The target is a substrate-binding domain-containing protein from Gammaproteobacteria.

Target sequence: GHQRIALLGENNNQAFILQRRNGFLDALREAGLSDAWLRSVPATRRGGYQATLELLRLPEPPTAIITDCNTHGDGAAMALAHLGRLT

Starting antibody Fv, numbered sequentially along each chain: VH: QVQLVQSGAEVRKPGASTKVSCKASGYTLTSHYMHWVRQAPGQGLEWMGIIFPLNGATTYAQKLQGRVTMTRDTSTSTVYMELSSLRSEDTAVYYCARMTLDVVTGELFLEYWGQGTLVTVSS VL: QSVLTQPSSVSGTPGQRVTISCSGSSSNIIDDGENWYQQLPGTAPKLLIYGNNLRPSGVPDRFSGSKSGTSASLAISGLQSEDEADYYCAAWDFDLFRWVFGGGTKLTVL

This is the structural model for those sequences.
């Protein structure tokens, strides 16, 4: 049921990363959902944290966040926890 | 009126375990990360680990990995730190500290600290 | 060794301005917001400064913080005898996923 879905993707040019991003974009297109919340950030906990803070401050923040690695997940969770968004 | 109240001082023998409690009031325990920091007599602050009380996820200082366990009981708003195989160098005051996010700046800090629990390890 | 280096002690006289330095070569000096904690004898640490220069409610404005390059500084103006304490700089290191504390600086008021 989520309408605004974010992806925190790694910002390198490795082929499997690009394939994962393209797969996510295809899934959004097939579901009729916007890609406005896609972010490409360094594969670091700081990257996940900062991107999540930025996303949650948008006028229409995402209702779900998908992370492509554990470090993005750790950072996102810390931001979500303190902003009362972690379920 | 956020308050962190810790259990009382303890004396333990080498090889034993200790479990220190930290009871939180004035906020919802599961809304913030909790840290444990210890301080040996006359020494500086040493970070021990972090727990997220919502799901119990933990990360420990590498030098303590295998001897430290952090848990929580959300029904009593309490976190626990257990340290096993105690040595004389584990004599310290143990503090719990709540991490806070400044929502405007994104800055993180240890805003509230428990009063400290002295654990003395002696033979 | 600590990633964050502080002098072991500093001293001053009442009314003076003193500074305590905190230096490091790691990314947490450059990228992470520095905190400063005061610890009076026999008490828990108390937050004085976060985010390099932000002061929480209830901390007097004679305490101020700054950062330039790889060095952070705590300044105490109008020094008072009750400022005699240990002072720690600290930062949350996202890469190591831990708090990093400086070794502490003992402030003596003469």
């Amino acid at each position: 049921g989520h309408q605004r879905i974010a992806l925190l993707g790694e910002n390198n040019n490795q082929a499997f990363i690009l394939q994962r991003r393209n797969g996510f974009l295809d899934a959004l297109r097939e579901a009729g959902l916007s890609d406005a919340w896609l972010r490409s950030v360094p594969a670091t906990r700081r990257g996940g944290y900062q991107a999540t803070l930025e996303l949650l401050r948008l006028p229409e923040p995402p209702t779900a966040i998908i992370t492509d690695c554990n470090t993005h997940g750790d950072g996102a969770a810390m931001a979500l926890a303190h902003l009362g968004r972690l379920t | 009126q956020v308050q962190l109240v810790q259990s009382g001082a303890e004396v333990r023998k080498p090889g034993a375990s200790t479990k220190v409690s930290c009871k939180a009031s004035g906020y919802t325990l599961t809304s913030h990360y909790m840290h444990w920091v210890r301080q040996a007599p006359g020494q500086g602050l040493e970070w021990m680990g972090i727990i997220f009380p919502l799901n119990g996820a933990t990360t420990y200082a590498q030098k303590l990995q295998g001897r430290v366990t952090m848990t929580r009981d959300t029904s009593t708003s309490t976190v626990y730190m257990e340290l096993s195989s105690l040595r004389s160098e584990d004599t310290a005051v143990y503090y719990c500290a709540r991490m806070t996010l400044d929502v405007v700046t994104g800055e993180l800090f240890l805003e509230y600290w428990g009063q400290g629990t002295l654990v003395t390890v002696s033979s | 060794q600590s990633v964050l280096t502080q002098p072991s002690s500093v001293s001053g006289t009442p009314g003076q301005r003193v500074t305590i330095s905190c230096s490091g070569s790691s990314s947490n000096i450059i990228d992470d917001g520095e905190n400063w904690y005061q610890q009076l004898p026999g008490t828990a640490p108390k937050l004085l400064i976060y985010g390099n220069n932000l002061r929480p409610s209830g901390v007097p404005d004679r305490f101020s913080g700054s950062k330039s390059g790889t060095s952070a500084s705590l300044a105490i103006s109008g020094l008072q005898s009750e400022d005699e304490a240990d002072y720690y700089c600290a930062a949350w290191d996202f890469d190591l996923f831990r708090w990093v504390f400086g070794g502490g600086t003992k402030l003596t008021v003469l």

All structures and effects on binding described here are computed, not measured.

Design 1 combines heavy M99Q with light W92F. Both original residues pack on target M78, and M99 also contacts target H82, partly through a backbone hydrogen bond. The pair is predicted to weaken binding, and no reliable pose emerges. A polar amide and a smaller ring may cover the methionine less well.

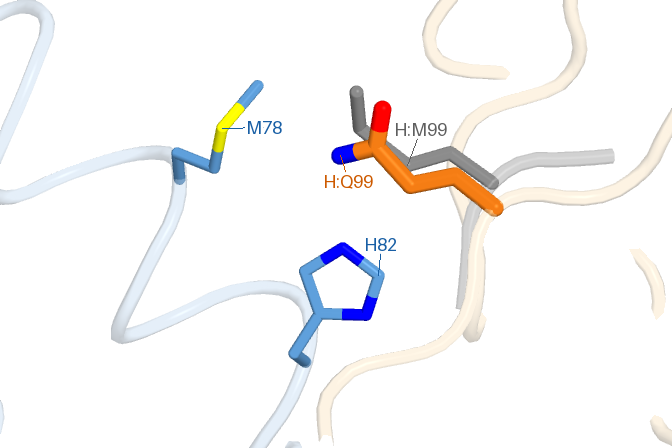
Heavy M99Q beside target M78 and H82, with the old side chain gray, the new one orange and target residues blue. In every panel, a dashed line is a polar contact in that particular model; the text counts only contacts that most of the models share.

Design 2 carries heavy Y33D/G106Q. Y33 lies against target M78 and H82, while the G106 backbone hydrogen-bonds to target Y49. The result is computed to be unfavorable, with an uncertain pose. Aspartate may be too short and charged to substitute for the ring.

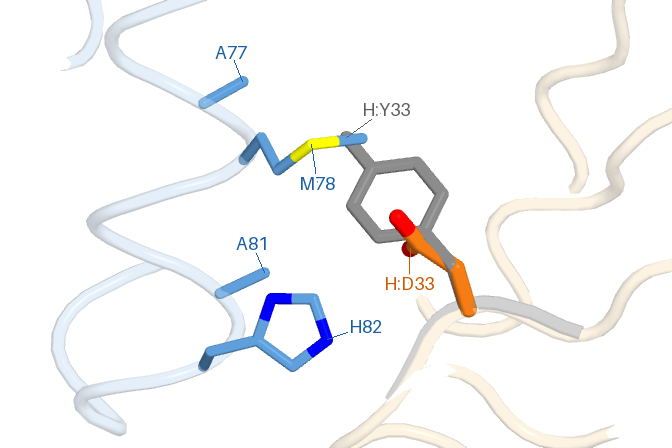
Heavy Y33D near target M78 and H82, superposed on the earlier pose.

Design 3 pairs heavy F52L, at a residue contacting target A81 and L86, with light L96F, at one grazing target R45. It is predicted to strengthen binding and replaces the starting antibody as the incumbent. L52 retains only A81, F96 remains marginal, and heavy L108 gains target M78. Subtle repacking may be responsible, but neither replacement can be credited individually.

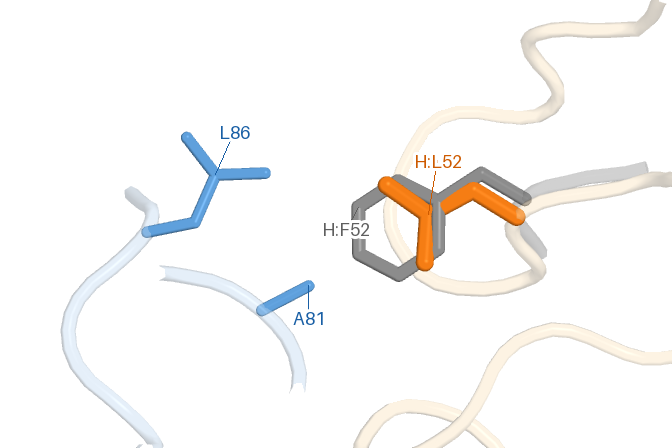
Heavy F52L with target A81 and L86.

Design 4 introduces heavy L108I and light W92F. Both original side chains meet target M78, and L108 also reaches target Y49. Binding is predicted to weaken greatly, leaving no dependable pose. Altered branching or a smaller ring could spoil the fit around M78.

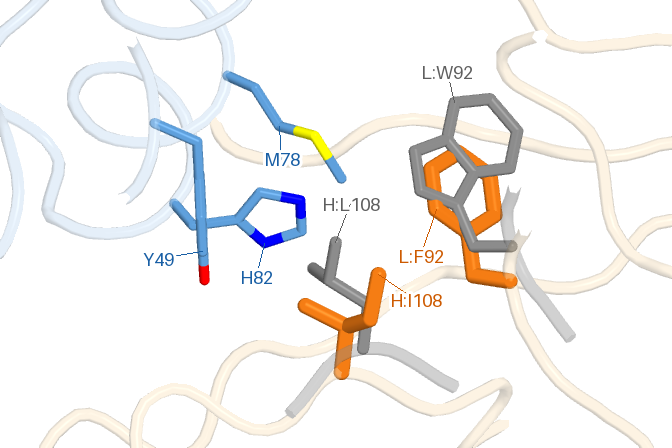
Heavy L108I and light W92F around target Y49, M78 and H82.

In design 5, heavy V104I accompanies light F94E. The V104 backbone hydrogen-bonds to target R57, and F94 rests on target R45, R46, Y49 and M78. The combination is computed to be strongly unfavorable, and its placement is unresolved. Despite the nearby arginines, glutamate may poorly replace a hydrophobic contact.

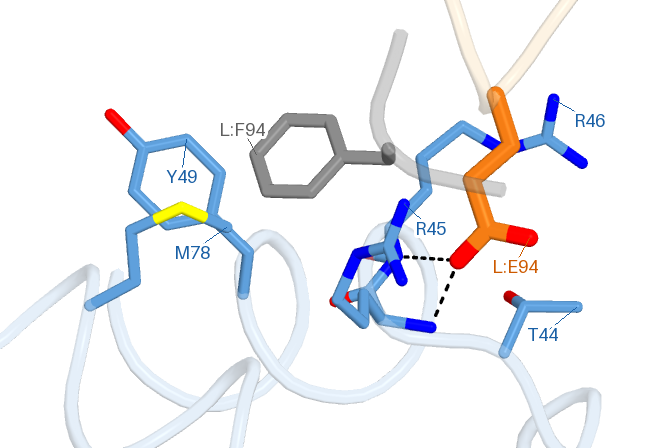
Light F94E among target R45, R46, Y49 and M78.

Design 6 tests heavy L101Y alone, where the incumbent's leucine packs against target H82 and L83. The replacement is predicted to weaken binding. No trustworthy pose is available to explain this, although the larger ring may be hard to accommodate in this version of the loop.

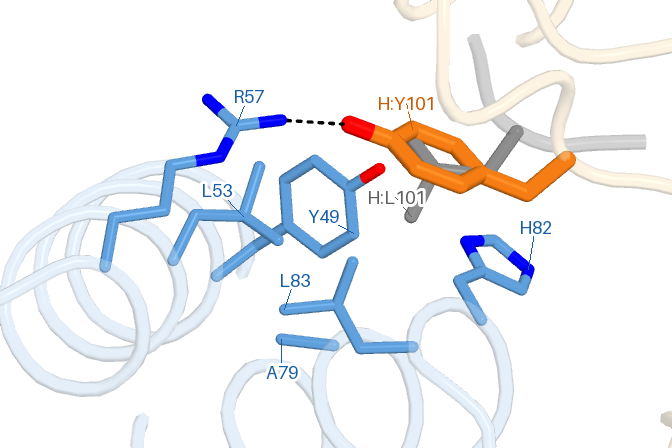
Heavy L101Y near target R57, H82 and L83.

Design 7 makes the adjacent replacements heavy H32F/Y33Q. Both original rings contact target H82, and Y33 also covers target M78. A large weakening of binding is predicted, with no settled pose. Losing the tyrosine's flat surface is one possible cause.

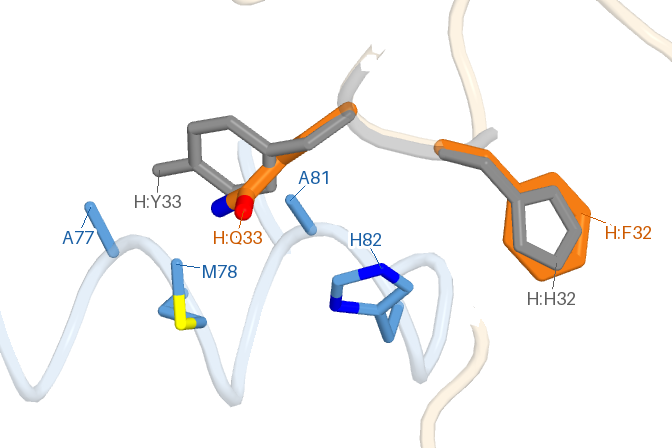
Heavy H32F/Y33Q near target M78 and H82, overlaid on the earlier pose.

Design 8 joins heavy L101Y to light F94L, altering the respective contacts with target H82 and L83 and with target R45, R46, Y49 and M78. It is computed to be unfavorable and lacks a reliable pose. Because L101Y alone behaves similarly, little can be inferred about F94L.

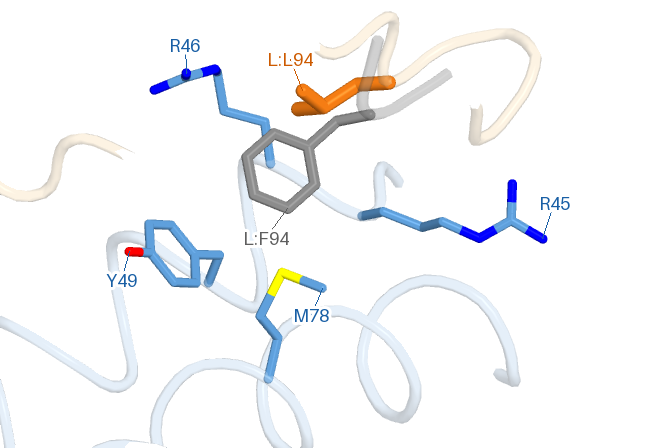
Light F94L near target R45, R46, Y49 and M78, placed on the earlier pose.

Design 9 carries heavy L101Y/G106D, changing the leucine on target H82 and L83 and the glycine whose backbone bonds to target Y49. The pair is predicted to strengthen binding and becomes the incumbent. Y101 packs on target L53 and H82 and hydrogen-bonds to target R57, which also forms a salt bridge with D106. Heavy Y33 gains target A81 and heavy L108 gains H82, while heavy H32 and M99 lose contacts. Comparison with design 6 suggests that the aspartate makes the tyrosine useful, perhaps by holding R57 where both can engage it.

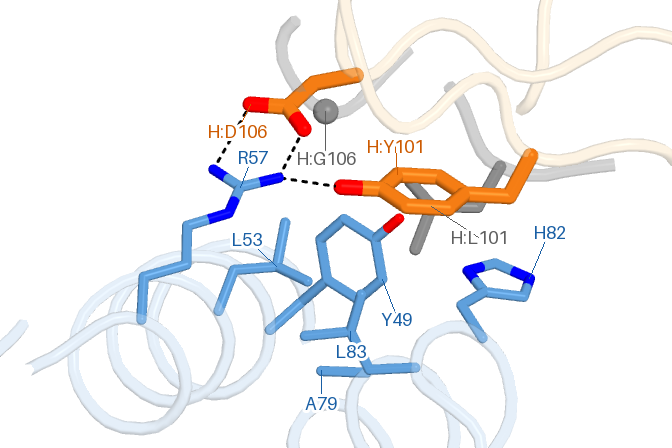
Heavy L101Y/G106D with target Y49, L53, R57 and H82.

Design 10 applies heavy M99Q by itself, at a residue that now only brushes target M78 and H82. The replacement is computed to be highly unfavorable, and the pose is uncertain. Such faint contacts do not explain the effect, so the methionine may instead support the binder's own loop structure.

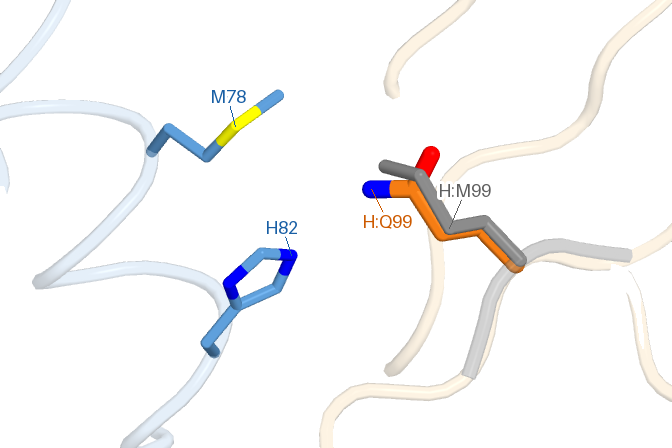
Heavy M99Q near target M78 and H82, superposed on the earlier pose.

Design 11 combines heavy Y101I with light F96L. Y101 engages target L53, R57 and H82, whereas F96 just reaches target R45. Weaker binding is predicted. I101 packs on target M78 and H82, L96 stays peripheral, and heavy Y33 and L108 lose H82. New contacts from heavy Y33, M99 and V103 apparently do not compensate. The missing hydrogen bond to R57 probably contributes.

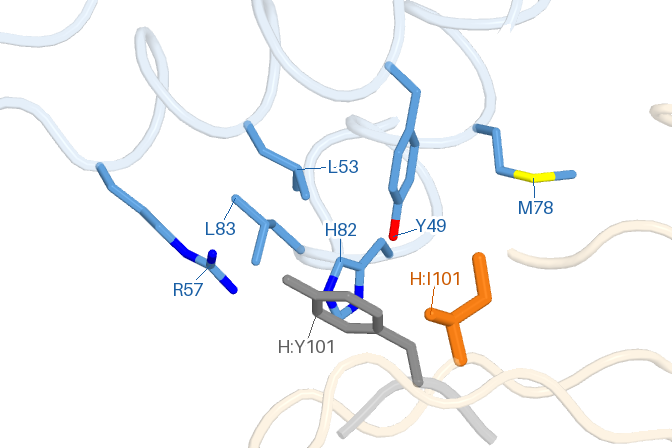
Heavy Y101I among target L53, R57, M78 and H82.

Design 12 introduces heavy Y33F/D106E. Y33 spans target M78, A81 and H82, and D106 pairs with target R57. These conservative replacements are predicted to weaken binding substantially, and no credible pose results. The tyrosine hydroxyl, the acid's exact reach, or both may matter.

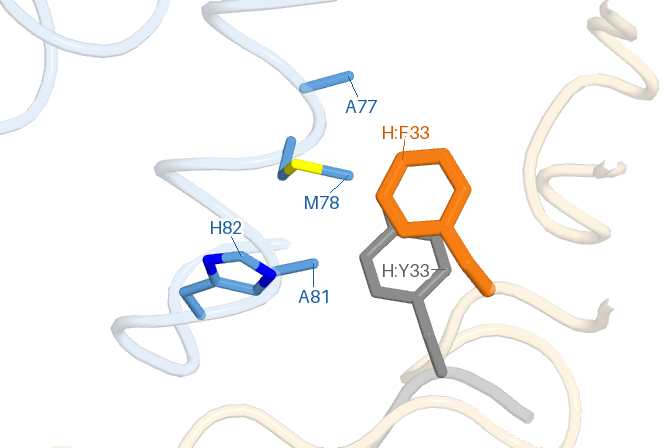
Heavy Y33F beside target M78, A81 and H82.

Design 13 couples heavy L52I, next to target A81, with light W92F, next to target M78. The outcome is computed to be markedly unfavorable, without a defined pose. Every design containing W92F has fared poorly, which suggests a need for the broad indole ring, though the replacement is never isolated.

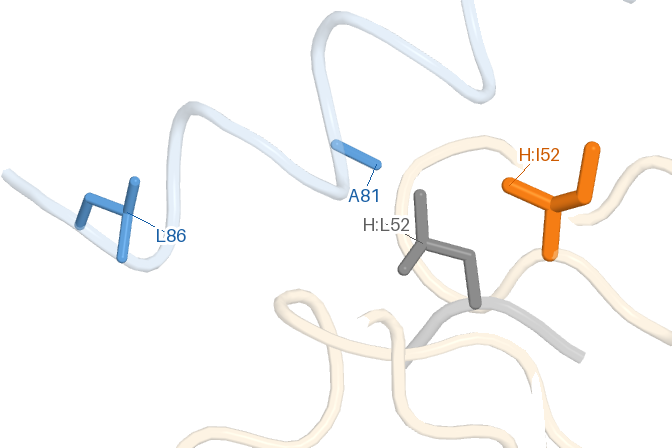
Heavy L52I with target A81 and L86.

Design 14 carries heavy L52F/L54P, at leucines contacting target A81 and L86, respectively. It is predicted to weaken binding. F52 touches both residues, but P54 makes no consistent contact. Heavy Y33 loses target H82 and light F94 loses target R45, while heavy M99 and Y101 gain target M78 and L83, respectively. Proline may constrain the loop as well as removing a hydrophobic contact.

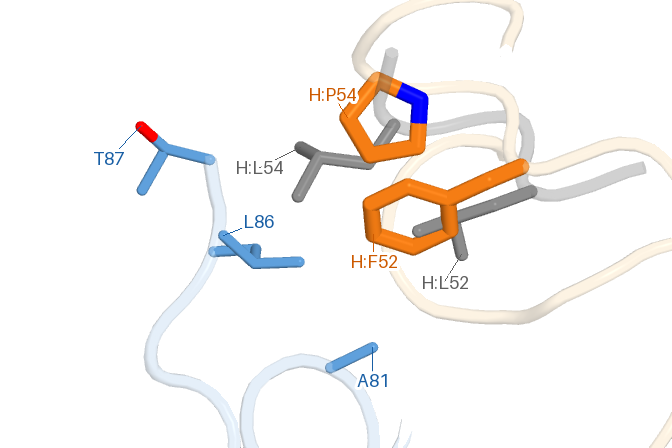
Heavy L52F/L54P near target A81, L86 and T87.

In design 15, heavy Y33W is paired with light D95P. Y33 covers target M78, A81 and H82, and the D95 backbone hydrogen-bonds to target R45. The design is computed to be very unfavorable, with no convincing pose. Tryptophan could crowd the helix, and proline could distort the backbone facing R45.

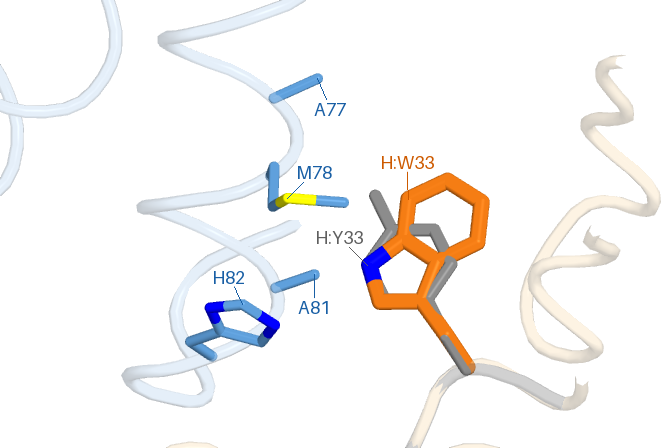
Heavy Y33W near target M78, A81 and H82, overlaid on the earlier pose.

Design 16 makes heavy Y33R/N55Y, replacing the same tyrosine and an asparagine that skims target L86. Binding is predicted to weaken sharply, and the pose is unresolved. A flexible cation may suit this largely nonpolar patch poorly, although N55Y could also contribute.

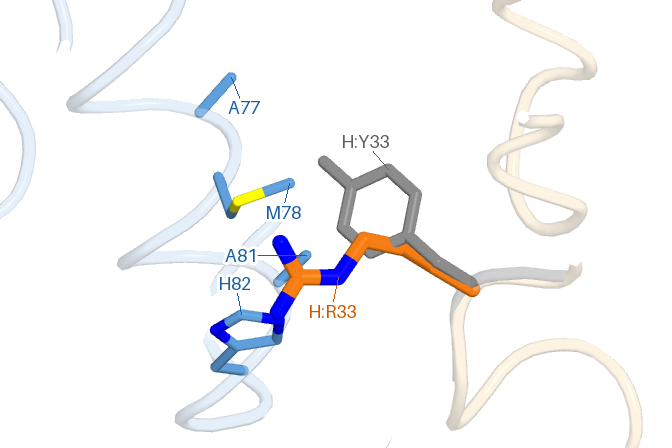
Heavy Y33R near target M78, A81 and H82, placed on the earlier pose.

Design 17 tests light F94L alone, where phenylalanine contacts target R45, R46, Y49 and M78. The replacement is computed to be favorable and is kept in the incumbent. L94 packs on R46 and Y49 and forms a backbone-to-backbone hydrogen bond with R46. Light D95 gains both packing and a salt bridge with R46. A smaller, still hydrophobic side chain probably lets the loop settle closer, a benefit not apparent in design 8, which lacked heavy D106.

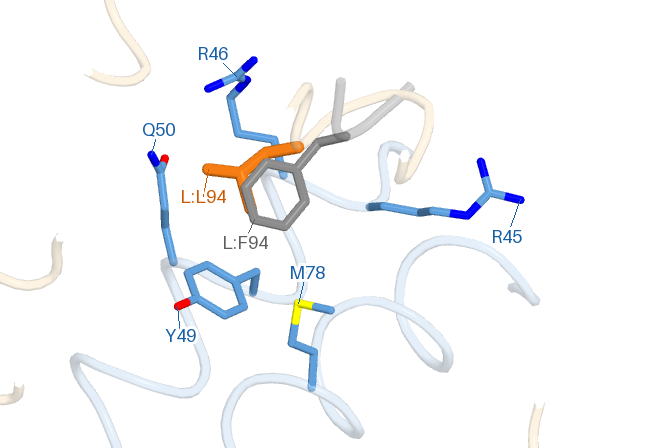
Light F94L among target R45, R46, Y49 and M78.

Design 18 combines heavy V103S with light N28D. V103 lightly contacts target R57 and L83, and N28 is at the fringe of target R46. The pair is predicted to weaken binding considerably and yields no reliable pose. These sparse contacts leave the effect unexplained.

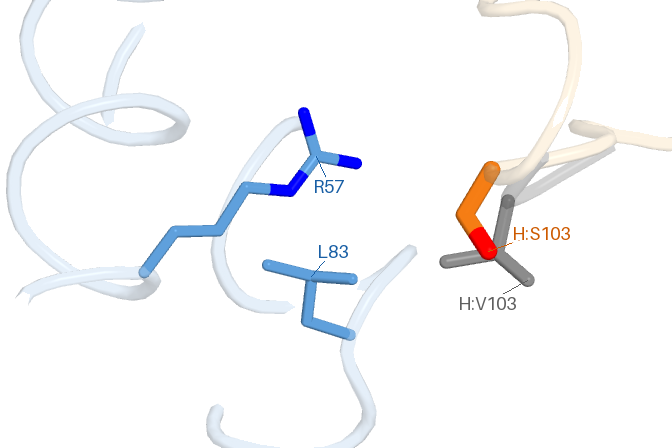
Heavy V103S near target R57 and L83, superposed on the earlier pose.

Design 17 is the best overall, carrying heavy F52L/L101Y/G106D and light F94L/L96F. It is predicted to bind much more strongly than the starting antibody, with moderate confidence in the modelled interface.

Final sequence: VH: QVQLVQSGAEVRKPGASTKVSCKASGYTLTSHYMHWVRQAPGQGLEWMGIILPLNGATTYAQKLQGRVTMTRDTSTSTVYMELSSLRSEDTAVYYCARMTYDVVTDELFLEYWGQGTLVTVSS VL: QSVLTQPSSVSGTPGQRVTISCSGSSSNIIDDGENWYQQLPGTAPKLLIYGNNLRPSGVPDRFSGSKSGTSASLAISGLQSEDEADYYCAAWDLDFFRWVFGGGTKLTVL

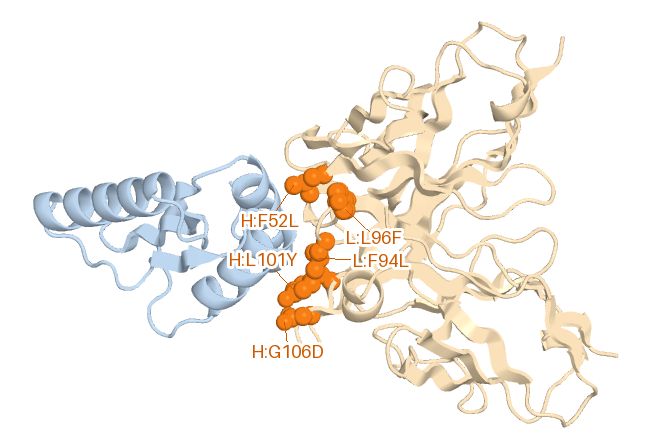
The final complex, with the target pale blue, the binder pale orange and side chains that differ from the start shown as orange spheres.

The predictions favor a binder that covers the target's helical surface with aromatic and aliphatic side chains and meets its arginines with well-placed acids. Target M78, A81 and H82 take the ring of heavy Y33, with light W92 and F97 on M78, heavy L108 on H82 and heavy L54 on nearby target L86. Target R57 favors tyrosine at heavy 101 together with aspartate at heavy 106. Target R46 pairs with light D32 and D95, and the D95 backbone bonds to target R45. Light 94 favors a compact hydrophobic residue against target R46 and Y49.

The predictions argue against glutamine at heavy 99 and against tyrosine at heavy 101 without its partner aspartate. Less certainly, because they were tested only in pairs, they discourage replacing heavy Y33, shrinking light W92, placing an acid at light 94, lengthening heavy D106, or putting proline at heavy 54 or light 95.